Designing a nanobody against a bacterial 23S rRNA methyltransferase

The target is a 23S rRNA methyltransferase from Lactobacillales, perhaps only one domain of it.

Target sequence: MKNWLKEGIQPTVVLVDPPRKGLTESFIKASSQTGADRIAYISCNVATMARDIKLYQELGYELQKVQPVDLFPQIHHVECVALLVRAD

Starting nanobody: QVQLQESGGGLVQPGGSLRLSCAASGFTVRDYLMGWFRQAPGKEREFVAASISSLGLTNYADSVKGRFTISTDNAKNTVYLQMNSLNSGDTAVYYCAARKGGYDFRNFEELADYWGQGTQVTVSS

Modelled complex:
């Protein structure tokens, strides 16, 4: 990451790892405006992830894949990684 | 034994609505990638909509966004496709599909584990 930034390379992937309340609408709009080809969304809260992904989909991203990860099975805490790809 | 049974197809006027149902047996729809595909005469089968009920996530083909809604009733183990503002381009056999594990929307059609037999939707001009 640091090396490609020093060489003036624009990132094609934006990684977001929001808190349980998810992302703000303004952040989602701003991250979409970077022109990134992909958004990787790491979530600890499926409800806010679903809300935030819906807004990304309205902004031209397609949901490609979701990988559930059960880090804490005994307390039913599920982490997910969602991959969104720019439709255009 | 796994089965997907579609119902709710029929003849409808342009601008009308239908709700398709896909009743599943032999597995729990909540844990699967569930979706709808359609095939018009002489055309390739195409993706319509998909959902992961346990995660509250949905995808739609561009041609149906805003008009179709996929939903799930986990108590009835049934997936629905509410189709509004129908036009002649929506005439097709509609198929329900299910994929266990790996929620990969890109390859859903090729990787689907189960398919229904289809239900005909006809939008008359």
């Amino acid at each position: 990451m640091k090396n490609w930034l020093k060489e003036g390379i624009q990132p094609t992937v934006v990684l977001v790892d929001p808190p349980r309340k998810g992302l703000t609408e303004s952040f989602i709009k701003a991250s979409s405006q970077t022109g990134a080809d992909r958004i990787a969304y790491i979530s600890c809260n499926v409800a806010t992830m679903a809300r935030d992904i819906k807004l990304y989909q309205e902004l031209g991203y397609e949901l490609q894949k979701v990988q559930p990860v059960d880090l804490f099975p005994q307390i039913h805490h599920v982490e997910c990684v969602a991959l969104l790809v720019r439709a255009d | 034994q796994v089965q997907l049974q579609e119902s709710g197809g029929g003849l409808v006027q342009p601008g009308g609505s239908l709700r398709l149902s896909c009743a599943a047996s032999g597995f729990t729809v909540r844990d699967y990638l569930m979706g709808w595909f359609r095939q018009a005469p002489g055309k390739e089968r195409e993706f319509v909509a998909a959902s992961i009920s346990s995660l509250g996530l949905t995808n739609y083909a561009d041609s149906v966004k805003g008009r179709f809604t996929i939903s799930t009733d986990n108590a009835k183990n049934t997936v629905y496709l509410q189709m509004n503002s129908l036009n002649s381009g929506d005439t097709a056999v509609y198929y329900c599909a299910a994929r266990k594990g790996g929620y990969d929307f890109r390859n859903f059609e090729e990787l689907a584990d189960y398919w229904g037999q289809g239900t005909q939707v006809t939008v008359s001009s």

Every structure and every binding outcome described here is a computer prediction, not a laboratory measurement. Residues are numbered sequentially along each chain as shown, not by an antibody numbering scheme.

What happens when a larger aromatic residue replaces F105, as F105->W? This binder residue sits in CDR3, where its ring rests against the target's L63 and Q64 while its backbone hydrogen-bonds with the backbone of Q64.

The variant is inferior by the score, so the starting design remains the reference. The model does not place W105 with confidence, so its contacts cannot be read. Tryptophan is bulkier than phenylalanine, and a likely reason is that this spot does not easily take the extra size.

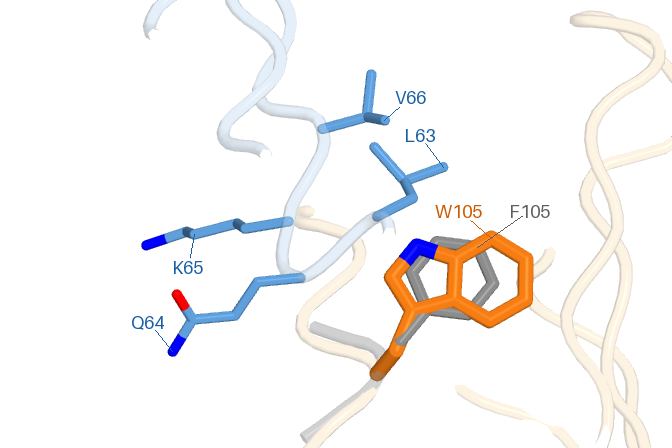
Close-up of F105->W, with the old side chain in gray, the new one in orange and the target's L63, Q64, K65 and V66 in blue. These views use one predicted model apiece and draw its polar contacts as dashes; only those that persist from model to model count as bonds in the text.

How does the design respond to L57->F + F105->P? In the reference, L57 of CDR2 lies against the target's A50, I53, L63 and V66, all nonpolar. F105 makes the CDR3 contacts with L63 and Q64 already described.

The variant is much less likely to bind, by the model, and the reference stands. Neither new residue has a trustworthy position. Proline gives up the aromatic ring at 105, which may contribute, but the two substitutions arrive together and the loss cannot be assigned to either one.

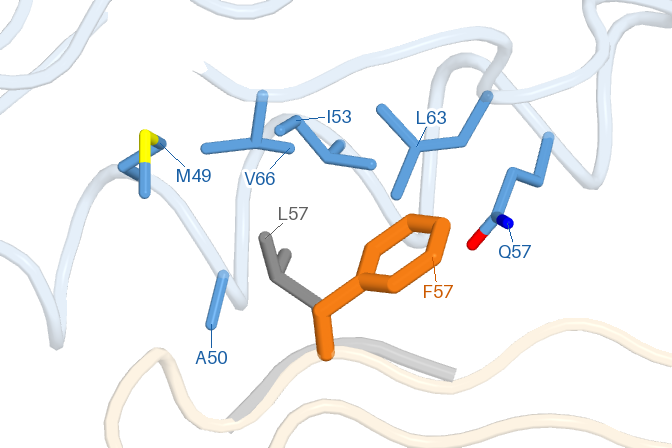
Close-up of L57->F, laid onto the earlier design's pose, with the target's M49, A50, I53, Q57, L63 and V66.

Can a shorter polar residue serve at position 59, as N59->S? The CDR2 residue N59 uses its side chain for two hydrogen bonds, one to the target's Q57 and one to the backbone of the target's L63.

Computed binding goes up, and the variant becomes the new reference. Yet S59 has only a slight contact with Q57, and both hydrogen bonds are gone. The contacts therefore do not explain the gain. What the result does suggest is that those two bonds are not essential to the predicted binding.

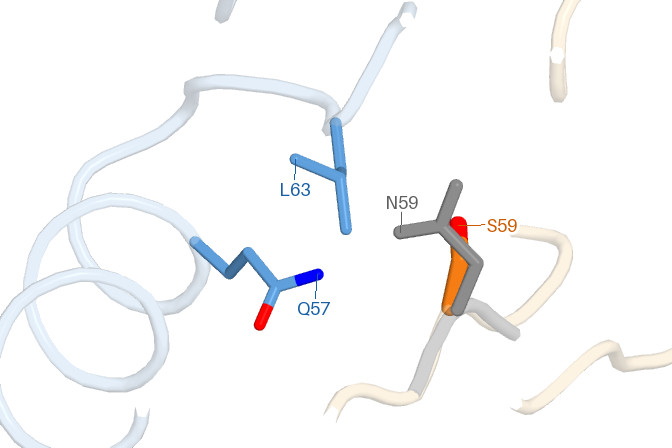
Close-up of N59->S, with the target's Q57 and L63.

What does a long, nonpolar side chain do at position 58, as T58->M? T58, also in CDR2, holds the target's Q57 through a hydrogen bond from its own backbone, so its side chain is not part of that link.

This is a poorer predicted binder, and the reference is unchanged. M58 keeps the backbone hydrogen bond, but the neighborhood shifts: L55 loses its contact with the target's C80, and L57 loses V66, while D104 settles against K65. The lost nonpolar contacts are a plausible reason for the drop, since the new side chain adds none of its own.

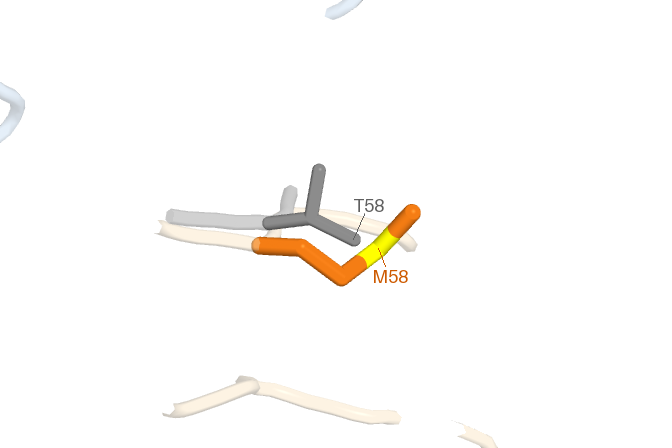
Close-up of T58->M, where no target residue is close enough to be drawn.

What if two neighbors in CDR2 change together, as S54->L + L55->Y? S54 makes only a slight contact with the target's V46. L55 does more, lying against V46, V66 and C80.

By the score the variant is superior, and it replaces the reference. Y55 keeps all three of L55's contacts and adds the target's M49, which L57 now reaches as well. L54 still only grazes V46. The larger aromatic side chain at 55 probably covers more of this nonpolar surface, although the pair was changed together and the share owed to L54 is unknown.

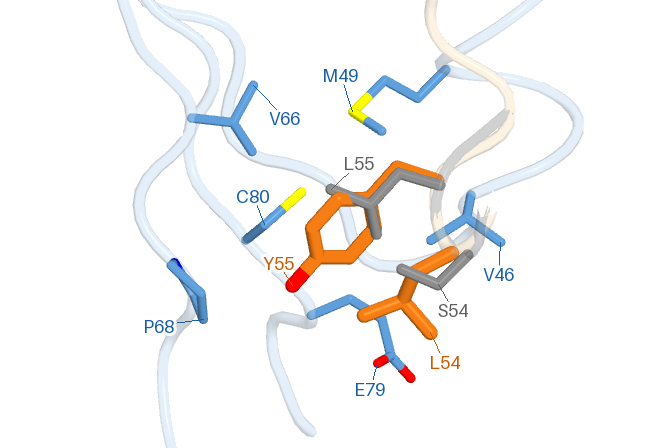
Close-up of S54->L and L55->Y, with the target's V46, M49, V66, P68, E79 and C80.

With Y55 in place, how does L57->F fare by itself? L57 now touches the target's M49, A50, I53 and L63.

The variant is a far poorer predicted binder, and the reference stays. F57 actually keeps all four contacts and adds V66. The cost seems to fall on its surroundings: Y55 loses M49 and V66, gaining only P68, and the binder's R106 comes close to the target's K65, which carries the same positive charge. D104 also moves against K65. Probably the bulkier ring crowds a neighbor that was already well placed.

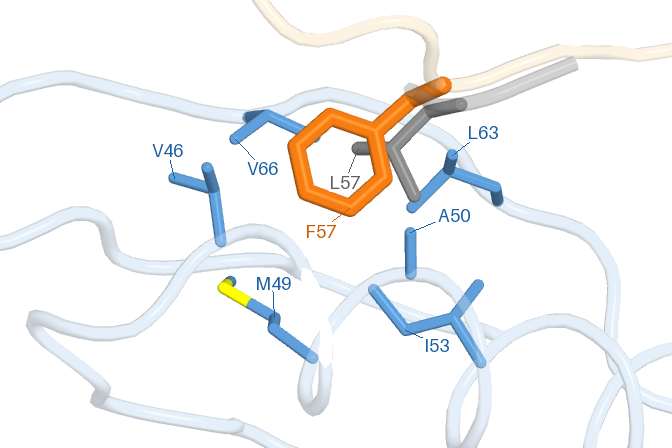
Close-up of L57->F, with the target's V46, M49, A50, I53, L63 and V66.

What follows from G56->P + Y103->N? G56, in CDR2, has a slight contact with the target's A50. Y103, in CDR3, shares a backbone-to-backbone hydrogen bond with the target's V66 and lays its side chain against V66 and P68.

Computed binding goes down sharply, so the reference is kept. Neither P56 nor N103 is placed with confidence. Asparagine is smaller and more polar than tyrosine, a poor match for nonpolar V66 and P68, but the proline may be just as much to blame.

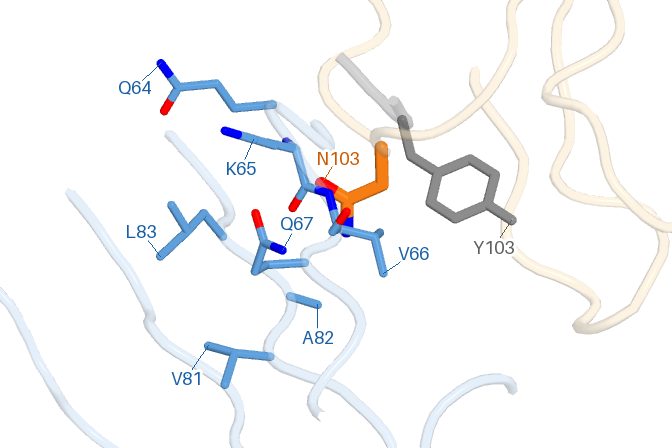
Close-up of Y103->N, laid onto the earlier design's pose, with the target's Q64, K65, V66, Q67, V81, A82 and L83.

Would the largest aromatic residue suit position 57, as L57->W? The leucine being replaced still sits against the target's M49, A50, I53 and L63.

By the model, this variant is much less likely to bind, and the reference does not change. No reliable position emerges for W57. Size is again the likely obstacle, since tryptophan is far bulkier than the leucine it replaces.

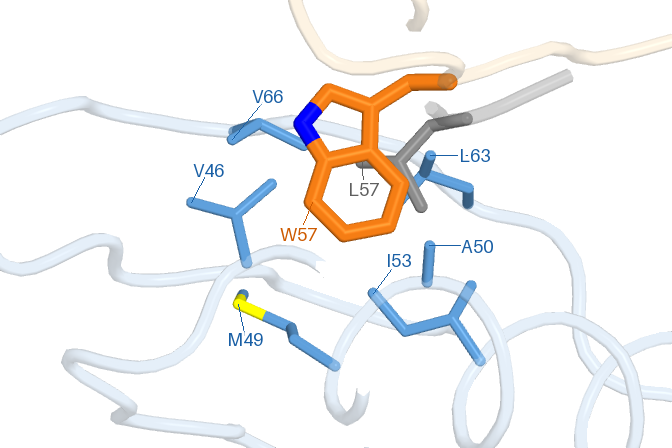
Close-up of L57->W, with the target's V46, M49, A50, I53, L63 and V66.

What does S59->N + Y103->M do? The first substitution restores the original residue at 59, where S59 only grazes the target's Q57. The second takes away the tyrosine that touches V66 and P68 and pairs with V66 through its backbone.

The variant is inferior by the score, and by a wide margin; the reference holds. N59 recovers its hydrogen bonds to Q57 and to the backbone of L63, and M103 keeps every contact Y103 had. Elsewhere, though, I52 loses the target's V66, L57 loses M49, and R106 ends up near the like-charged K65, with D104 against that same lysine. The loss of the aromatic ring at 103 may matter, but the pairing leaves this open.

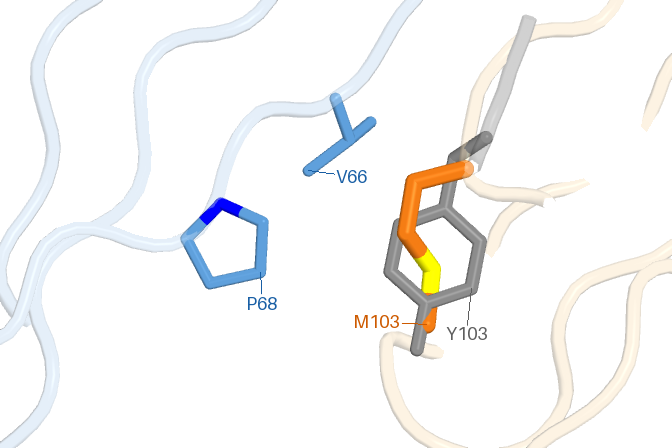
Close-up of Y103->M, with the target's V66 and P68.

How about L57->N + D104->W? L57 has its four nonpolar contacts, with the target's M49, A50, I53 and L63. D104, in CDR3, lightly touches Q64 and K65.

Here computed binding falls a long way, and the reference remains. Neither replacement has a dependable pose. A polar asparagine is an unlikely partner for the nonpolar residues around position 57, though the tryptophan at 104 could also be responsible.

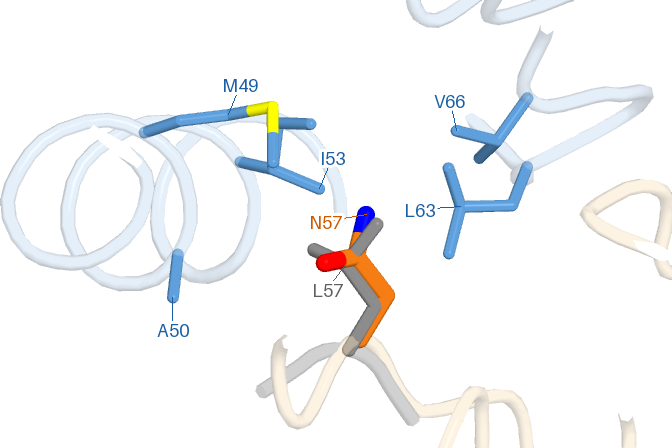
Close-up of L57->N, laid onto the earlier design's pose, with the target's M49, A50, I53, L63 and V66.

And S59->I + D104->S? S59 has its slight contact with the target's Q57, and D104 its light touch on Q64 and K65.

This is a much poorer predicted binder, so the reference is retained. The positions of I59 and S104 are both uncertain. Serine removes a negative charge that sits near the positive K65, and isoleucine puts a nonpolar side chain beside polar Q57; either could hurt, and the variant cannot say which does.

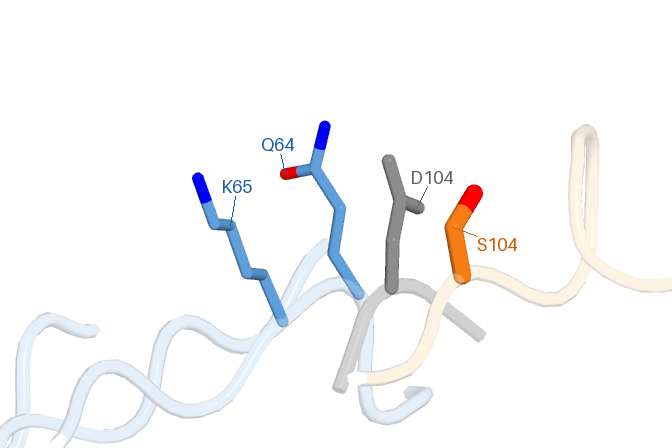
Close-up of D104->S, laid onto the earlier design's pose, with the target's Q64 and K65.

Can a residue away from the contacts matter, as in E110->P? E110 lies in CDR3 but has no lasting contact with the target.

The variant is more likely to bind, by the model, and becomes the reference. P110 has no lasting contact either, so the interface gives no explanation for the gain. Any effect would have to be indirect.

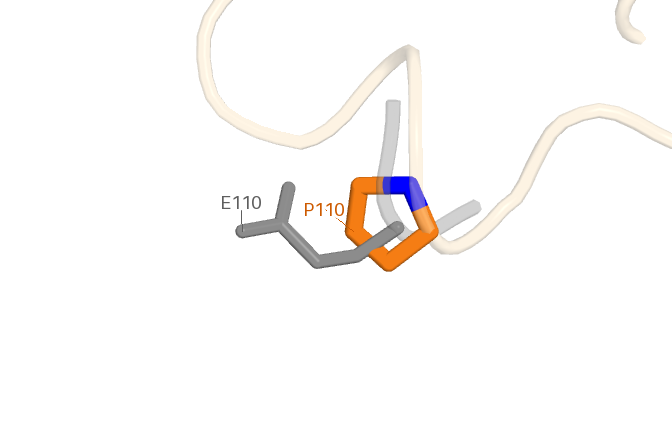
Close-up of E110->P, where no target residue is close enough to be drawn.

What becomes of the CDR2 tip under Y55->I + G56->L? Y55 rests against the target's V46, M49, V66 and C80, and G56 has slight contacts with V46 and A50.

Predicted binding is far weaker, and the reference keeps its place. Neither I55 nor L56 is modelled with confidence. Isoleucine is nonpolar but smaller than tyrosine and has no ring, so it may cover less of this surface; the bulk added at 56 is an equally possible cause.

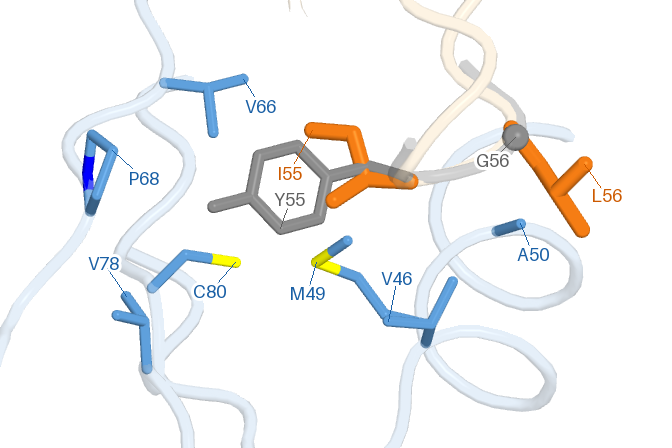
Close-up of Y55->I and G56->L, with the target's V46, M49, A50, V66, P68, V78 and C80.

Does T58->M behave differently now that its surroundings have changed? T58 still holds the target's Q57 through its backbone.

The score barely distinguishes this variant from the reference, which stays as it is. M58 keeps the backbone hydrogen bond, and no other contact changes. That fits a position whose side chain does little at the interface, and it suggests that the earlier penalty depended on the surrounding design.

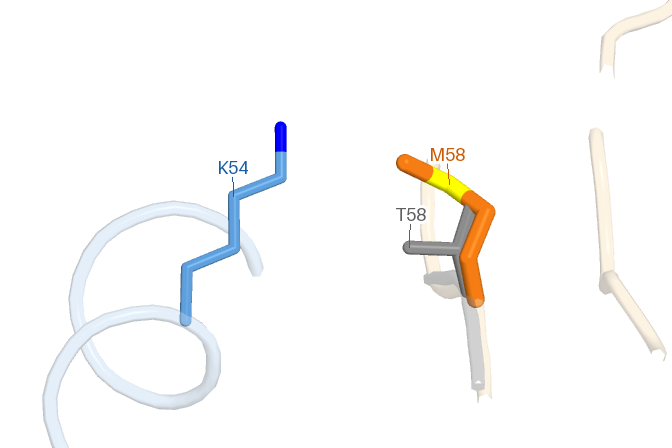
Close-up of T58->M, with the target's K54.

What does a negative charge do at position 103, as Y103->D? The tyrosine has its backbone hydrogen bond with the target's V66 and its side chain against V66 and P68.

Computed binding drops steeply, and the reference is unchanged. D103 keeps the backbone hydrogen bond, but its side chain now lies against K65 rather than V66 and P68. There are small compensations: L57 gains V66, and the binder's D62 no longer sits near the like-charged E62 of the target. The likely reason is that a small charged group cannot replace an aromatic ring over nonpolar residues.

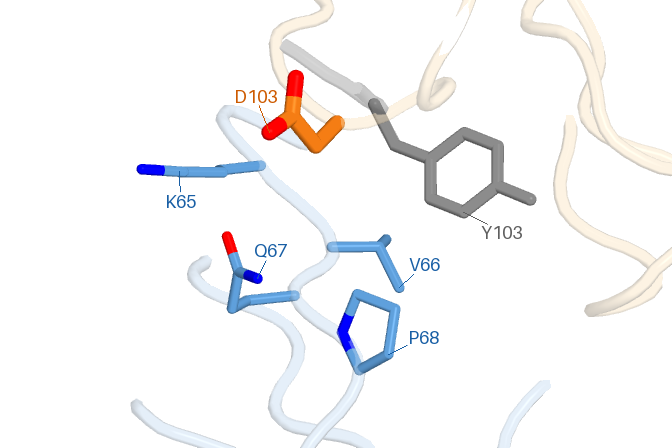
Close-up of Y103->D, with the target's K65, V66, Q67 and P68.

Would a branched nonpolar residue do at position 58, as T58->I? The residue it replaces contributes the same backbone hydrogen bond to the target's Q57.

The model rates the two designs about equal, so the reference stays. I58 preserves the backbone hydrogen bond and adds no contact. As with methionine, the side chain seems to have little to work with here.

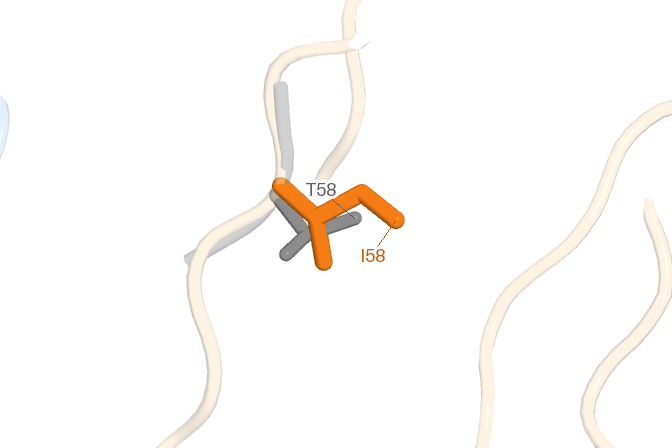
Close-up of T58->I, where no target residue is close enough to be drawn.

How much does the hydroxyl group of Y55 count, as tested by Y55->F? The tyrosine touches the target's V46, M49, V66 and C80.

The variant is a poorer predicted binder, and the reference is kept. F55 holds all four contacts and even adds P68, so the contacts do not explain the loss. Because the two side chains differ only by the hydroxyl, that group appears to help in some way the contacts do not reveal.

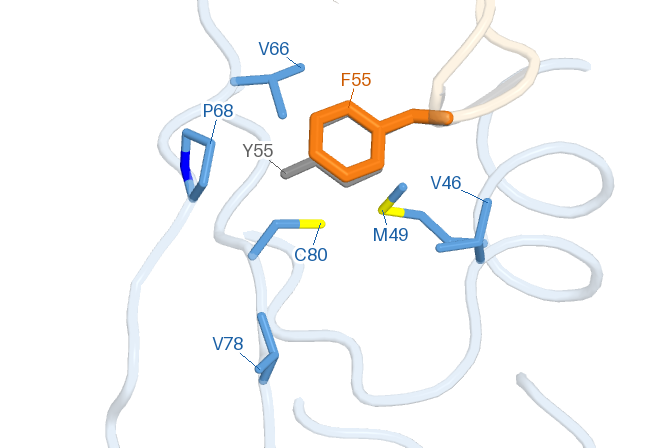
Close-up of Y55->F, with the target's V46, M49, V66, P68, V78 and C80.

Finally, what does T58->L + D104->N do? T58 holds Q57 through its backbone, and D104 lightly touches the target's Q64 and K65.

By the score this variant is inferior, and the reference stands. L58 keeps the backbone hydrogen bond, and N104 makes the same light contacts as D104. Asparagine has lost the negative charge near K65, a possible reason, but the leucine at 58 cannot be ruled out.

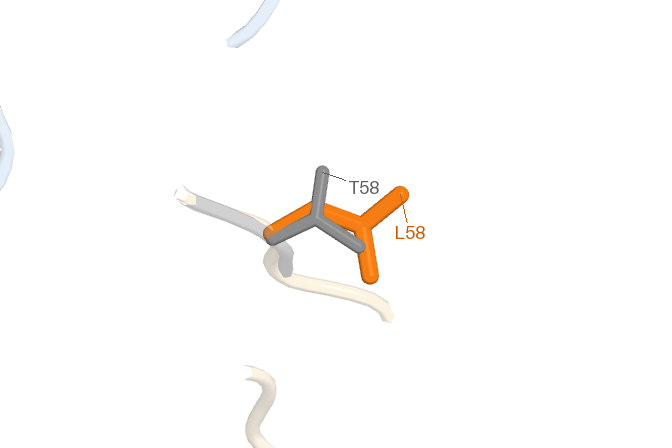
Close-up of T58->L, where no target residue is close enough to be drawn.

Which design comes out best overall? It is the last reference, which carries N59->S, S54->L + L55->Y and E110->P. It is a far better predicted binder than the starting nanobody, and its interface is modelled with confidence.

Final nanobody: QVQLQESGGGLVQPGGSLRLSCAASGFTVRDYLMGWFRQAPGKEREFVAASISLYGLTSYADSVKGRFTISTDNAKNTVYLQMNSLNSGDTAVYYCAARKGGYDFRNFEPLADYWGQGTQVTVSS

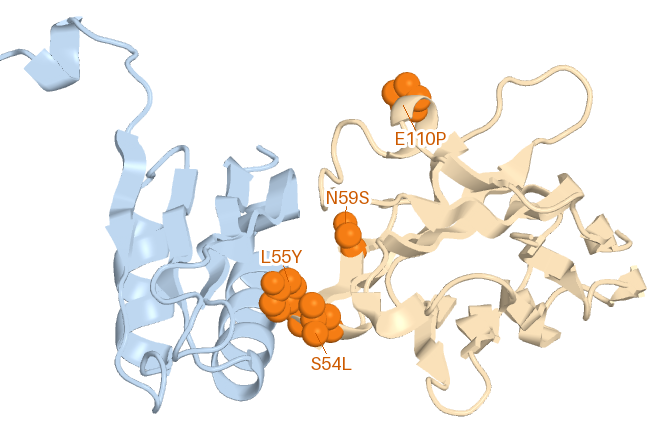
The whole final complex, with the target in pale blue, the binder in pale orange and the side chains that differ from the start shown as orange spheres.

What, then, does this target want from a binder? The predictions favor nonpolar side chains from CDR2 against V46, M49, A50, I53, L63, V66 and C80, joined by a CDR3 strand that pairs with the backbones of V66 and Q64.

At position 57 they favor leucine: phenylalanine and tryptophan each fare far worse alone, and asparagine does so in company. At 55 they favor tyrosine over phenylalanine, and probably over smaller nonpolar residues. At 103 tyrosine looks important, since aspartate alone is costly even with the backbone hydrogen bond intact; asparagine and methionine also do badly, though only alongside other substitutions. At 105 phenylalanine is preferred to tryptophan, and proline is doubtful.

Position 58 matters mainly through its backbone, so its side chain can vary, with methionine and isoleucine about neutral in the later design. At 59 serine is preferred to asparagine in the starting design, for reasons the contacts do not show. An acidic residue at 104, near K65, seems worth keeping, but it was never tested alone. Proline at 110 helps in the model without touching the target.

What is best avoided is extra bulk at 57, a charge in place of the ring at 103, and any rearrangement that brings R106 close to K65.